An arginine on one helix of the target, a phage related protein from Clostridium, offered a binder two things at once: a charged tip to pair with and a long hydrocarbon stem to lean on. The structures and changes in binding described here were all predicted, not measured.

Target sequence: MLRKKTNFQSFQSSKGGRMIPLYFDMFDSEAWQSLSANAIKLYLHMLRKYAAKYVKGELLRCNKDNISMPRSEYLKFMAKNTFEKCVDELIDYGFIRIVEYKPMAGSRKVIIYGFNDMWKKYGTDKFHVKEEWKRAKHRSYI

Starting minibinder, 66 residues: GLSEEEQAEIDFMVLAGMVDILDKYPNAKNAKEEIREVAKVMEGGVSEEEAKKLIADFEESIKANS

The two are predicted to dock like this:
């Protein structure tokens, strides 16, 4: 009989549909406890956008590394400076990372975020946050 | 009981409900604590009816502390 629970609440259905990578022990983690209320709200908004598609029990695709949160969306629930501060919090505690700056028409760029499980290592010597995961202030050709 | 798919749909409903309520009451002082309490209840799995009550109780608490 198993003495320890798995820490993952990821539902991988053999049928298509939406699955949320909910980690119930995440909410008790030291990393989560360190987040501000606004950073938590932002993270939940990003989780709400997660989707995975399965065909015949195999993962066809998911968007865990392809999450956007453009100005038109986040301004509905927080100010720009608050959003940027919350993004930095989520990166610093290992919940998300910047995957790329995707070019758009004109000179505009869209930031693509990914979920990061480094929060599981927070408080240990294996915890790290890479520079390429962080917001670039003016790293022009991302 | 509920299938894994049905429980995942309920989990998403609770997540979406919490997000909507937190946006409605952006200055609630107890948001972090209430999110944690919802997560504890959800850990064991809940029925759809239990989830609706959980969301309603969450809103009442968040509103009262805004």
């Amino acid at each position: 009989m198993l003495r320890k629970k798995t820490n993952f609440q990821s539902f991988q259905s053999s049928k298509g549909g939406r699955m949320i990578p909910l980690y119930f022990d995440m909410f008790d983690s030291e990393a989560w406890q360190s987040l501000s209320a606004n950073a938590i709200k932002l993270y939940l908004h990003m989780l709400r956008k997660y989707a995975a598609k399965y065909v015949k029990g195999e993962l066809l695709r998911c968007n865990k590394d392809n999450i956007s949160m453009p100005r038109s969306e986040y301004l509905k629930f927080m100010a720009k400076n608050t959003f940027e501060k919350c993004v930095d919090e989520l990166i610093d505690y290992g919940f998300i990372r910047i995957v790329e700056y995707k070019p758009m028409a004109g000179s505009r760029k869209v930031i693509i975020y990914g979920f990061n499980d480094m929060w599981k290592k927070y408080g240990t010597d294996k915890f790290h946050v890479k520079e390429e995961w962080k917001r670039a202030k003016h790293r022009s050709y991302i | 009981g509920l299938s894994e798919e049905e429980q995942a749909e309920i989990d998403f409903m609770v997540l979406a409900g919490m997000v909507d309520i937190l946006d409605k009451y952006p200055n609630a002082k107890n948001a972090k604590e209430e999110i944690r309490e919802v997560a504890k209840v959800m850990e064991g799995g809940v029925s759809e009816e239990e989830a609706k009550k959980l969301i309603a109780d969450f809103e009442e608490s968040i509103k009262a502390n805004s």

That arginine, the target's Arg48, lay against Phe12, Leu15, Ala16 and Val19 of the binder's first helix and formed a salt bridge with its Asp20. The binder's second helix ran past target residues Phe24, Phe27 and Asp28. Each candidate introduced substitutions into the working design, the best binder up to that point, and was compared with it.

As a result of p.Met42His/p.Glu43Gln, much predicted affinity was lost. Both original residues, in the second helix, had rested on the target's Phe24, and the candidate could not be placed reliably. Polar histidine may have suited that ring less well than flexible methionine, although the loss of the neighbouring charge could also have mattered.

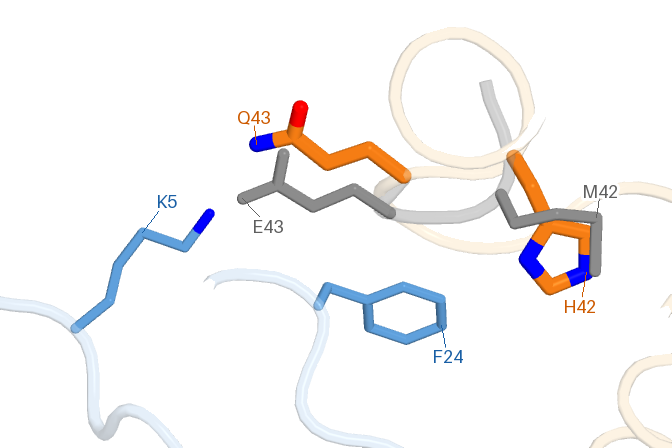
The p.Met42His/p.Glu43Gln substitutions are overlaid on the earlier pose near target Lys5 and Phe24, with old side chains gray, new ones orange and target residues blue. Throughout, dashed lines are the polar contacts of just the one model drawn; the text counts only contacts that most of the models share.

When p.Ala16Val/p.Leu22Glu was introduced, modelled binding weakened sharply. In the first helix, Ala16 had touched the target's Arg48 and Leu22 its Lys41. No dependable complex emerged. Branched valine might have crowded the arginine, while glutamate, despite complementing lysine's charge, would have offered its stem less nonpolar surface.

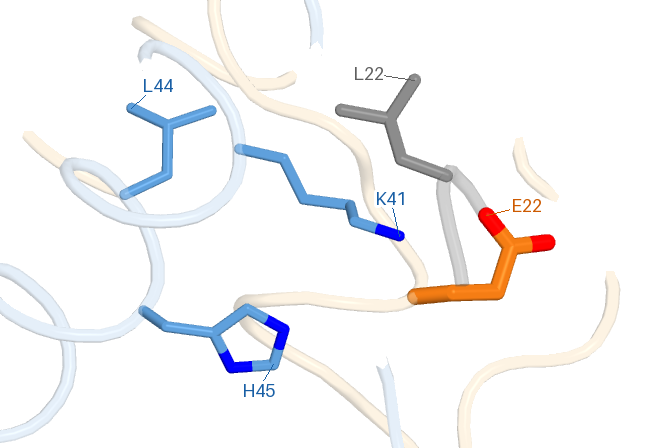
The p.Leu22Glu substitution is overlaid on the earlier pose beside target Lys41, Leu44 and His45.

With p.Glu9Tyr/p.Phe12Trp, the binder was expected to bind about as tightly as before. First-helix position 9, previously without a steady partner, reached the target's Arg3 and Phe8. However, Trp12 only grazed target Met19 and Arg48, where phenylalanine had lain against Arg18, Ile20 and Arg48, and the binder's Asp23 left target Phe77. Gains and losses perhaps cancelled, and the working design stayed unchanged.

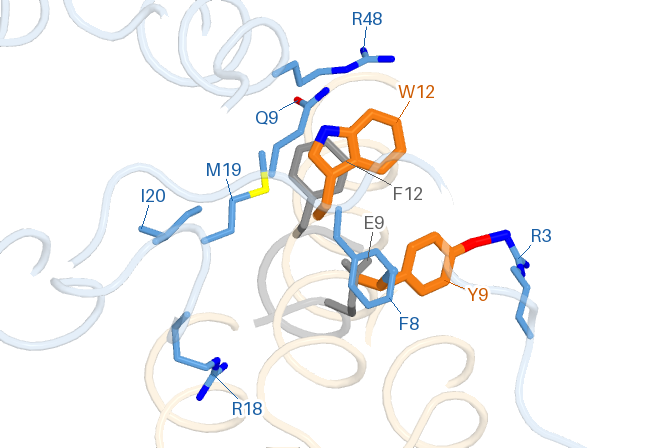
The p.Glu9Tyr/p.Phe12Trp substitutions are shown with target Arg3, Phe8, Arg18, Met19, Ile20 and Arg48.

For p.Ala16Leu/p.Ala39Gly, the computed call was that binding was far down. The two alanines, one on each contacting helix, had met the target's Arg48 and Phe27 respectively. With no trustworthy placement to inspect, two explanations remained plausible: leucine was too bulky, or glycine removed a methyl contact and loosened the second helix.

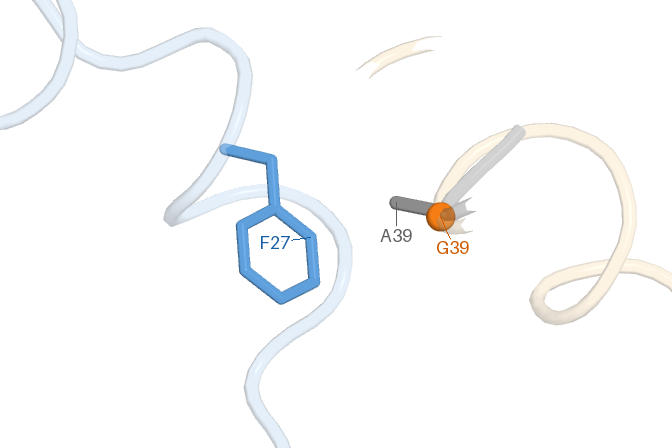
The p.Ala39Gly substitution is overlaid on the earlier pose beside target Phe27.

According to the prediction, p.Ala8Trp/p.Asp20Gln made the binder much worse at holding the target, and left its position uncertain. Along the first helix, Ala8 had sat against target Phe11 and Asp20 had paired with target Arg48. Neutral glutamine could not preserve a salt bridge, and tryptophan may have overfilled the alanine's space.

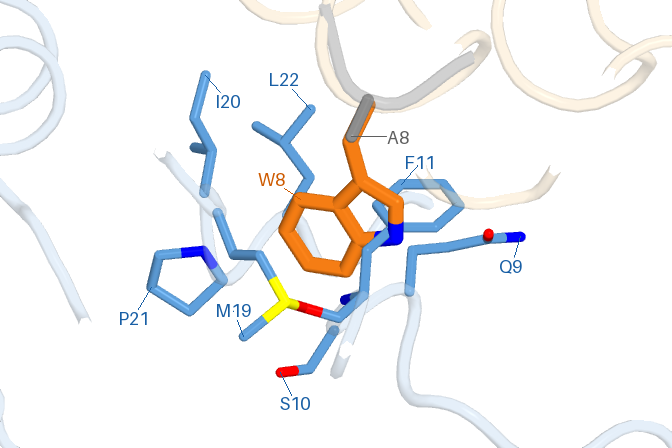
The p.Ala8Trp substitution is overlaid on the earlier pose among target Phe11, Met19, Ile20 and Leu22.

Within the binder, p.Leu22Ile/p.Asp23Pro greatly decreased predicted affinity. Leu22 had leaned on the target's Lys41, while Asp23 had formed a salt bridge to that lysine, hydrogen-bonded to target His45 and touched target Phe77. No convincing arrangement remained. Proline could supply neither polar interaction and, lacking a backbone amide hydrogen, probably disturbed the first helix too.

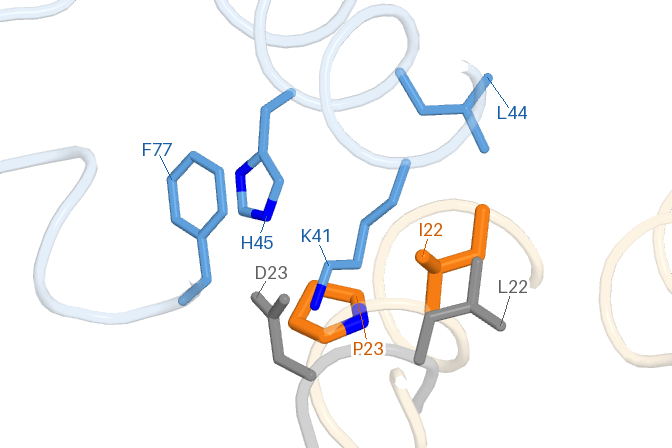
The p.Leu22Ile/p.Asp23Pro substitutions are overlaid on the earlier pose near target Lys41, His45 and Phe77.

As a result of p.Asp11Met/p.Ala16Ser, a great deal of predicted affinity was gained, and this candidate became the working design. The binder shifted, and Met11 in its first helix reached both Phe11 and Leu22 of the target, where aspartate had met only the leucine. Ser16 merely brushed target Arg48, on which alanine had rested. Replacing a charge with a nonpolar chain beside hydrophobic loop residues plausibly helped, but neither substitution was tried alone.

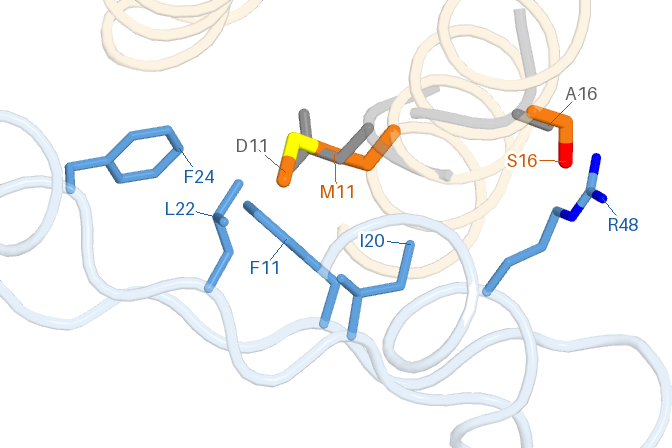
The p.Asp11Met/p.Ala16Ser substitutions are shown with target Phe11, Leu22 and Arg48.

When p.Val19Asn/p.Arg36Leu was introduced into this new working design, computed binding weakened severely and no reliable complex was found. First-helix Val19 had nestled among the target's Leu44, His45 and Arg48, a setting probably ill suited to polar asparagine. On the second helix, leucine could not replace Arg36's salt bridge to target Asp28.

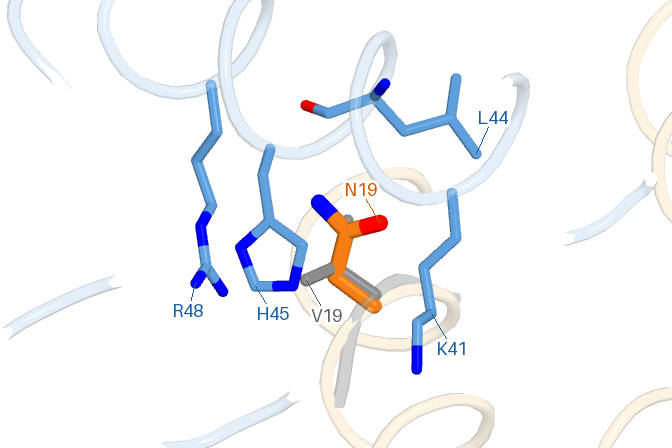
The p.Val19Asn substitution is overlaid on the earlier pose among target Leu44, His45 and Arg48.

With p.Glu4Phe/p.Ser16Trp, the binder was expected to bind far less tightly. Both first-helix positions actually gained contacts: previously unengaged position 4 met target Lys5 and Thr6, and Trp16 lay on target Leu47 and Arg48, with a backbone hydrogen bond to the latter. Yet the binder moved, losing packing against target Ile40, Lys41 and Phe77 and bringing its Glu43 near the like-charged target Asp28. These costs apparently outweighed the gains, including a new hydrogen bond from binder Arg36 to target Gln33.

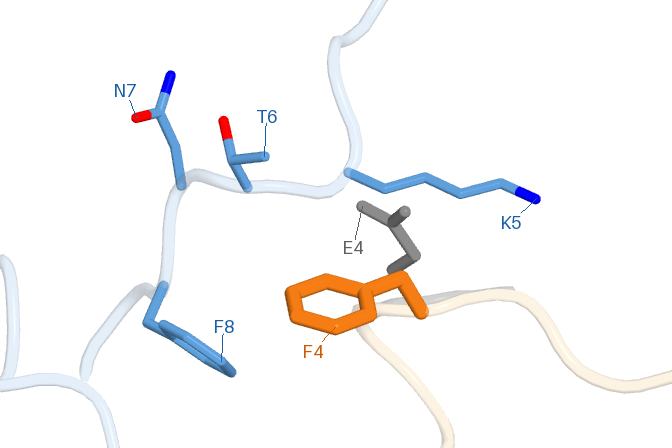
The p.Glu4Phe substitution is shown near target Lys5 and Thr6, with the old binder overlaid on the new pose.

For p.Val19Ile/p.Asn30Val/p.Asp57Glu, the call was a steep drop in modelled binding. Ile19 kept valine's three partners, while loop position 30 and third-helix position 57 had no lasting target contact before or after. As the binder shifted, its Arg36 gained target Phe27 and its Asp23 lost target Phe77. These modest differences did not explain so large a drop.

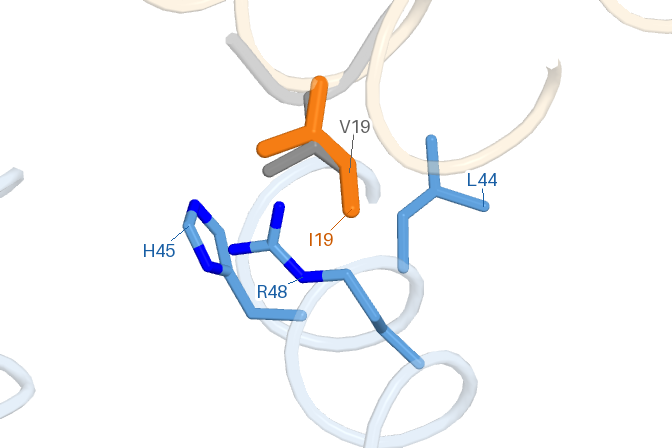
The p.Val19Ile substitution is shown with target Leu44, His45 and Arg48.

According to the prediction, p.Glu4Trp/p.Glu5Asp left the binder far worse at holding the target. Neither position, early in the first helix, engaged the target consistently in the working design or the candidate. The binder settled differently, but the contacts offered no explanation.

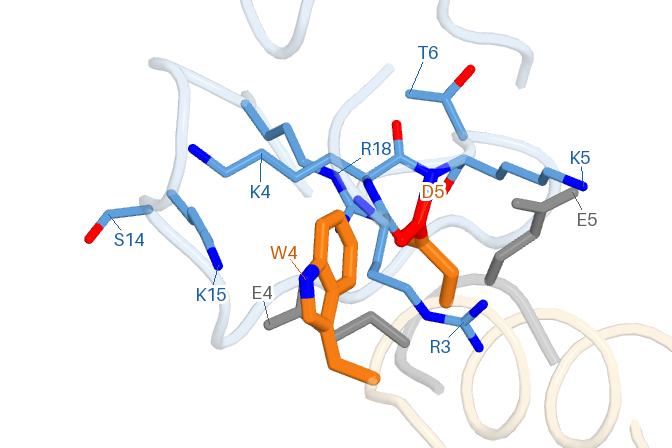
The p.Glu4Trp/p.Glu5Asp substitutions are shown with target Arg3, Lys5, Lys15 and Arg18.

Within the binder, p.Leu22Val/p.Lys32Ile/p.Met42Ile strongly decreased computed affinity, leaving no credible placement. Second-helix Lys32 had hydrogen-bonded to the backbone of target Gln33 and Leu35 and lain against Gln33 and Ile40. Isoleucine's side chain could not make those bonds. Shorter Val22 might also have fallen away from target Lys41, whereas Met42 by then had no regular partner to lose.

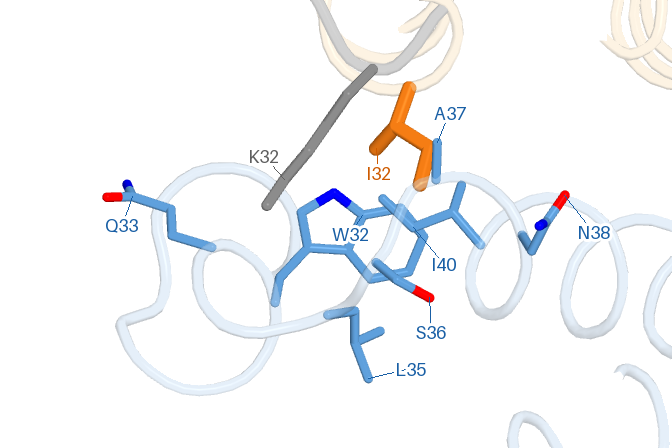
The p.Lys32Ile substitution is overlaid on the earlier pose near target Gln33, Leu35 and Ile40.

As a result of p.Ala8Leu/p.Lys32Ser, predicted affinity suffered a large loss, and the complex became uncertain. Ala8 had only skimmed the target's Ile20, though leucine would have needed more room. Serine was polar but probably too short to reach the target backbone as Lys32 had.

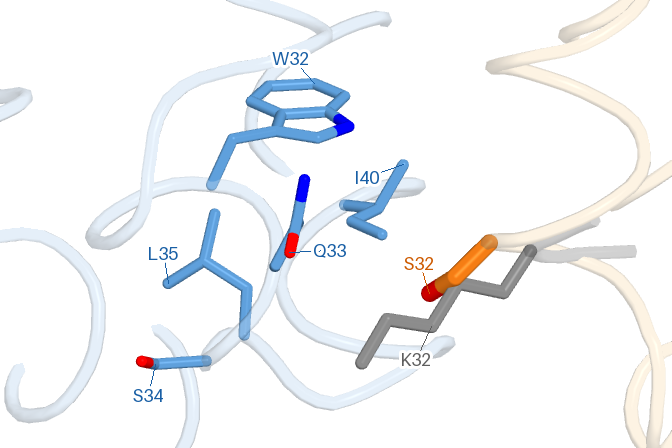
The p.Lys32Ser substitution is shown with target Gln33, Leu35 and Ile40.

When p.Glu9Ser/p.Lys32Ser was introduced, modelled binding weakened greatly, again without a dependable structure. Glu9 had made only glancing contact with the target's Ser14 and Lys15. Removal of the binder's Lys32 and its hydrogen bonds, now common to three candidates, was the likelier cause, although it was never isolated.

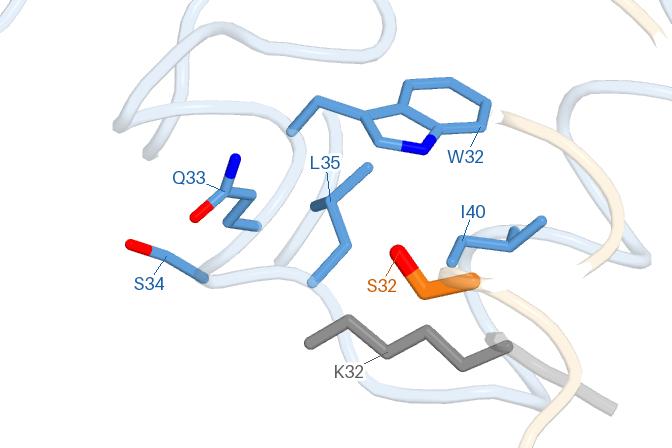
The p.Lys32Ser substitution is shown beside target Trp32 through Leu35 and Ile40.

With p.Gln7Asn/p.Glu9Lys/p.Phe12Tyr, the binder was expected to bind more tightly, and all three first-helix substitutions entered the working design. In a shifted pose, Tyr12 kept phenylalanine's contact with target Arg48 and added Ala51, Ala52 and Val55. Lys9 left target Ser14 and Lys15 for that same valine, while position 7 remained unengaged. Broader coverage of this target helix was a reasonable explanation, with the credit belonging to the set.

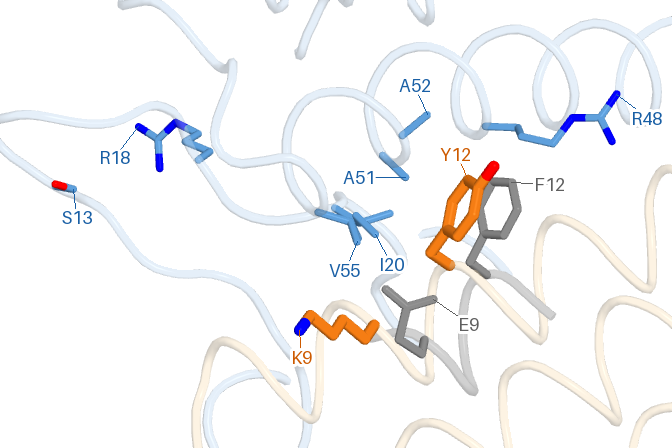
The p.Glu9Lys/p.Phe12Tyr substitutions are shown with target Arg48, Ala51, Ala52 and Val55.

For p.Ala8Leu/p.Tyr12Leu/p.Asp23Ser, the computed call put binding far down, with no secure placement. Ala8 had come to rest on the target's Tyr54, where leucine might not have fitted. Leu12 lacked the broad ring that had covered the target helix, and Ser23 lacked the charge that had paired with target Lys41. Any of these could have contributed.

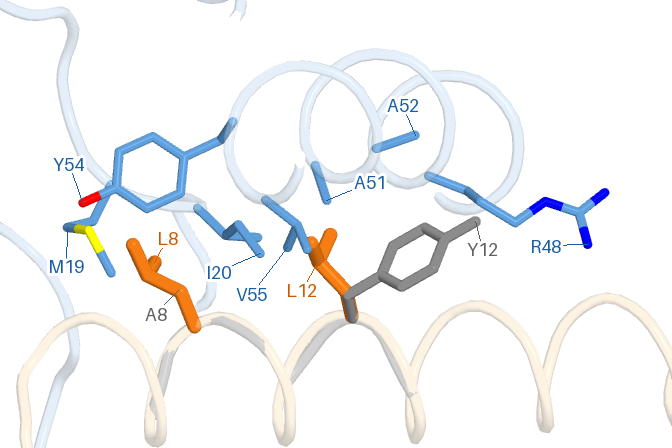
The p.Ala8Leu/p.Tyr12Leu substitutions are overlaid on the earlier pose near target Arg48, Ala51, Ala52, Tyr54 and Val55.

According to the prediction, p.Met11Tyr/p.Val19Ile/p.Glu43Phe made the binder much worse at holding the target. Methionine had touched target Gln9, Ile20 and Leu22, but Tyr11 kept only Ile20. Ile19 retained valine's partners, and second-helix Phe43 kept target Phe8 while trading Phe24 for Phe11. The binder moved, adding contacts with target Ala37, Ile40 and Leu44, but its Lys9 lost target Val55 and its Tyr12 lost target Ala51 and Ala52. The added bulk may have pushed it into a poorer fit.

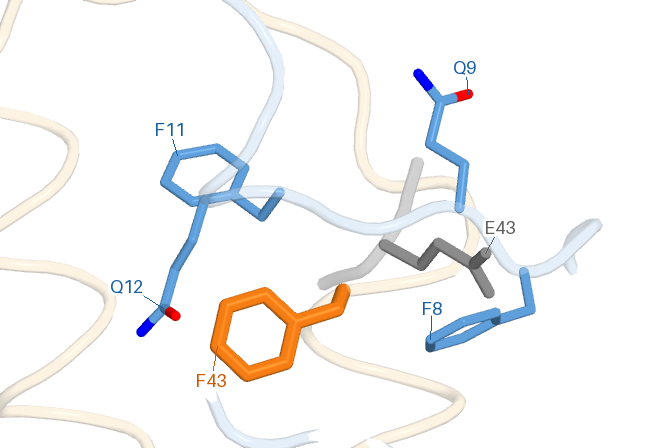
The p.Glu43Phe substitution is shown near target Phe8 and Phe11, with the old binder overlaid on the new pose.

The best design overall carried p.Gln7Asn/p.Glu9Lys/p.Asp11Met/p.Phe12Tyr/p.Ala16Ser. It was predicted to bind far better than the start, and its interface was modelled with confidence.

Final sequence: GLSEEENAKIMYMVLSGMVDILDKYPNAKNAKEEIREVAKVMEGGVSEEEAKKLIADFEESIKANS

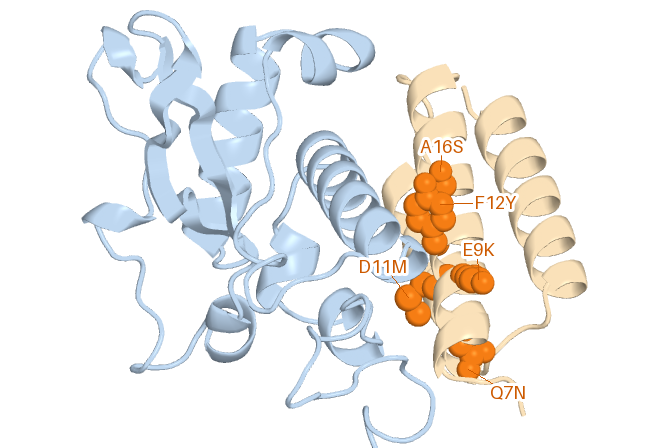
The whole final complex is shown with the target pale blue, the binder pale orange and side chains differing from the start as orange spheres.

The predictions favored a first helix with a largely nonpolar face: flexible methionine at 11 against the target's Ile20 and Leu22, an aromatic ring at 12, preferably tyrosine accompanied by Lys9, along target Arg48 to Val55, and Leu15 and Val19 over target Leu44. The binder's Leu22 covered target Lys41, while its Ala39 and Glu43 met target Phe27 and Phe24. Around this packing, they favored charged anchors on the binder: Asp20 for target Arg48, Asp23 for target Lys41 and His45, Arg36 for target Asp28, and the long Lys32 for the target backbone at Gln33 and Leu35.

Because substitutions always came in groups, each positional preference remained an inference. Within that limit, the predictions favored keeping binder positions 8 and 16 small, and avoiding polar or larger replacements for Val19, proline or glycine within the contacting helices, and the removal of any charged anchor.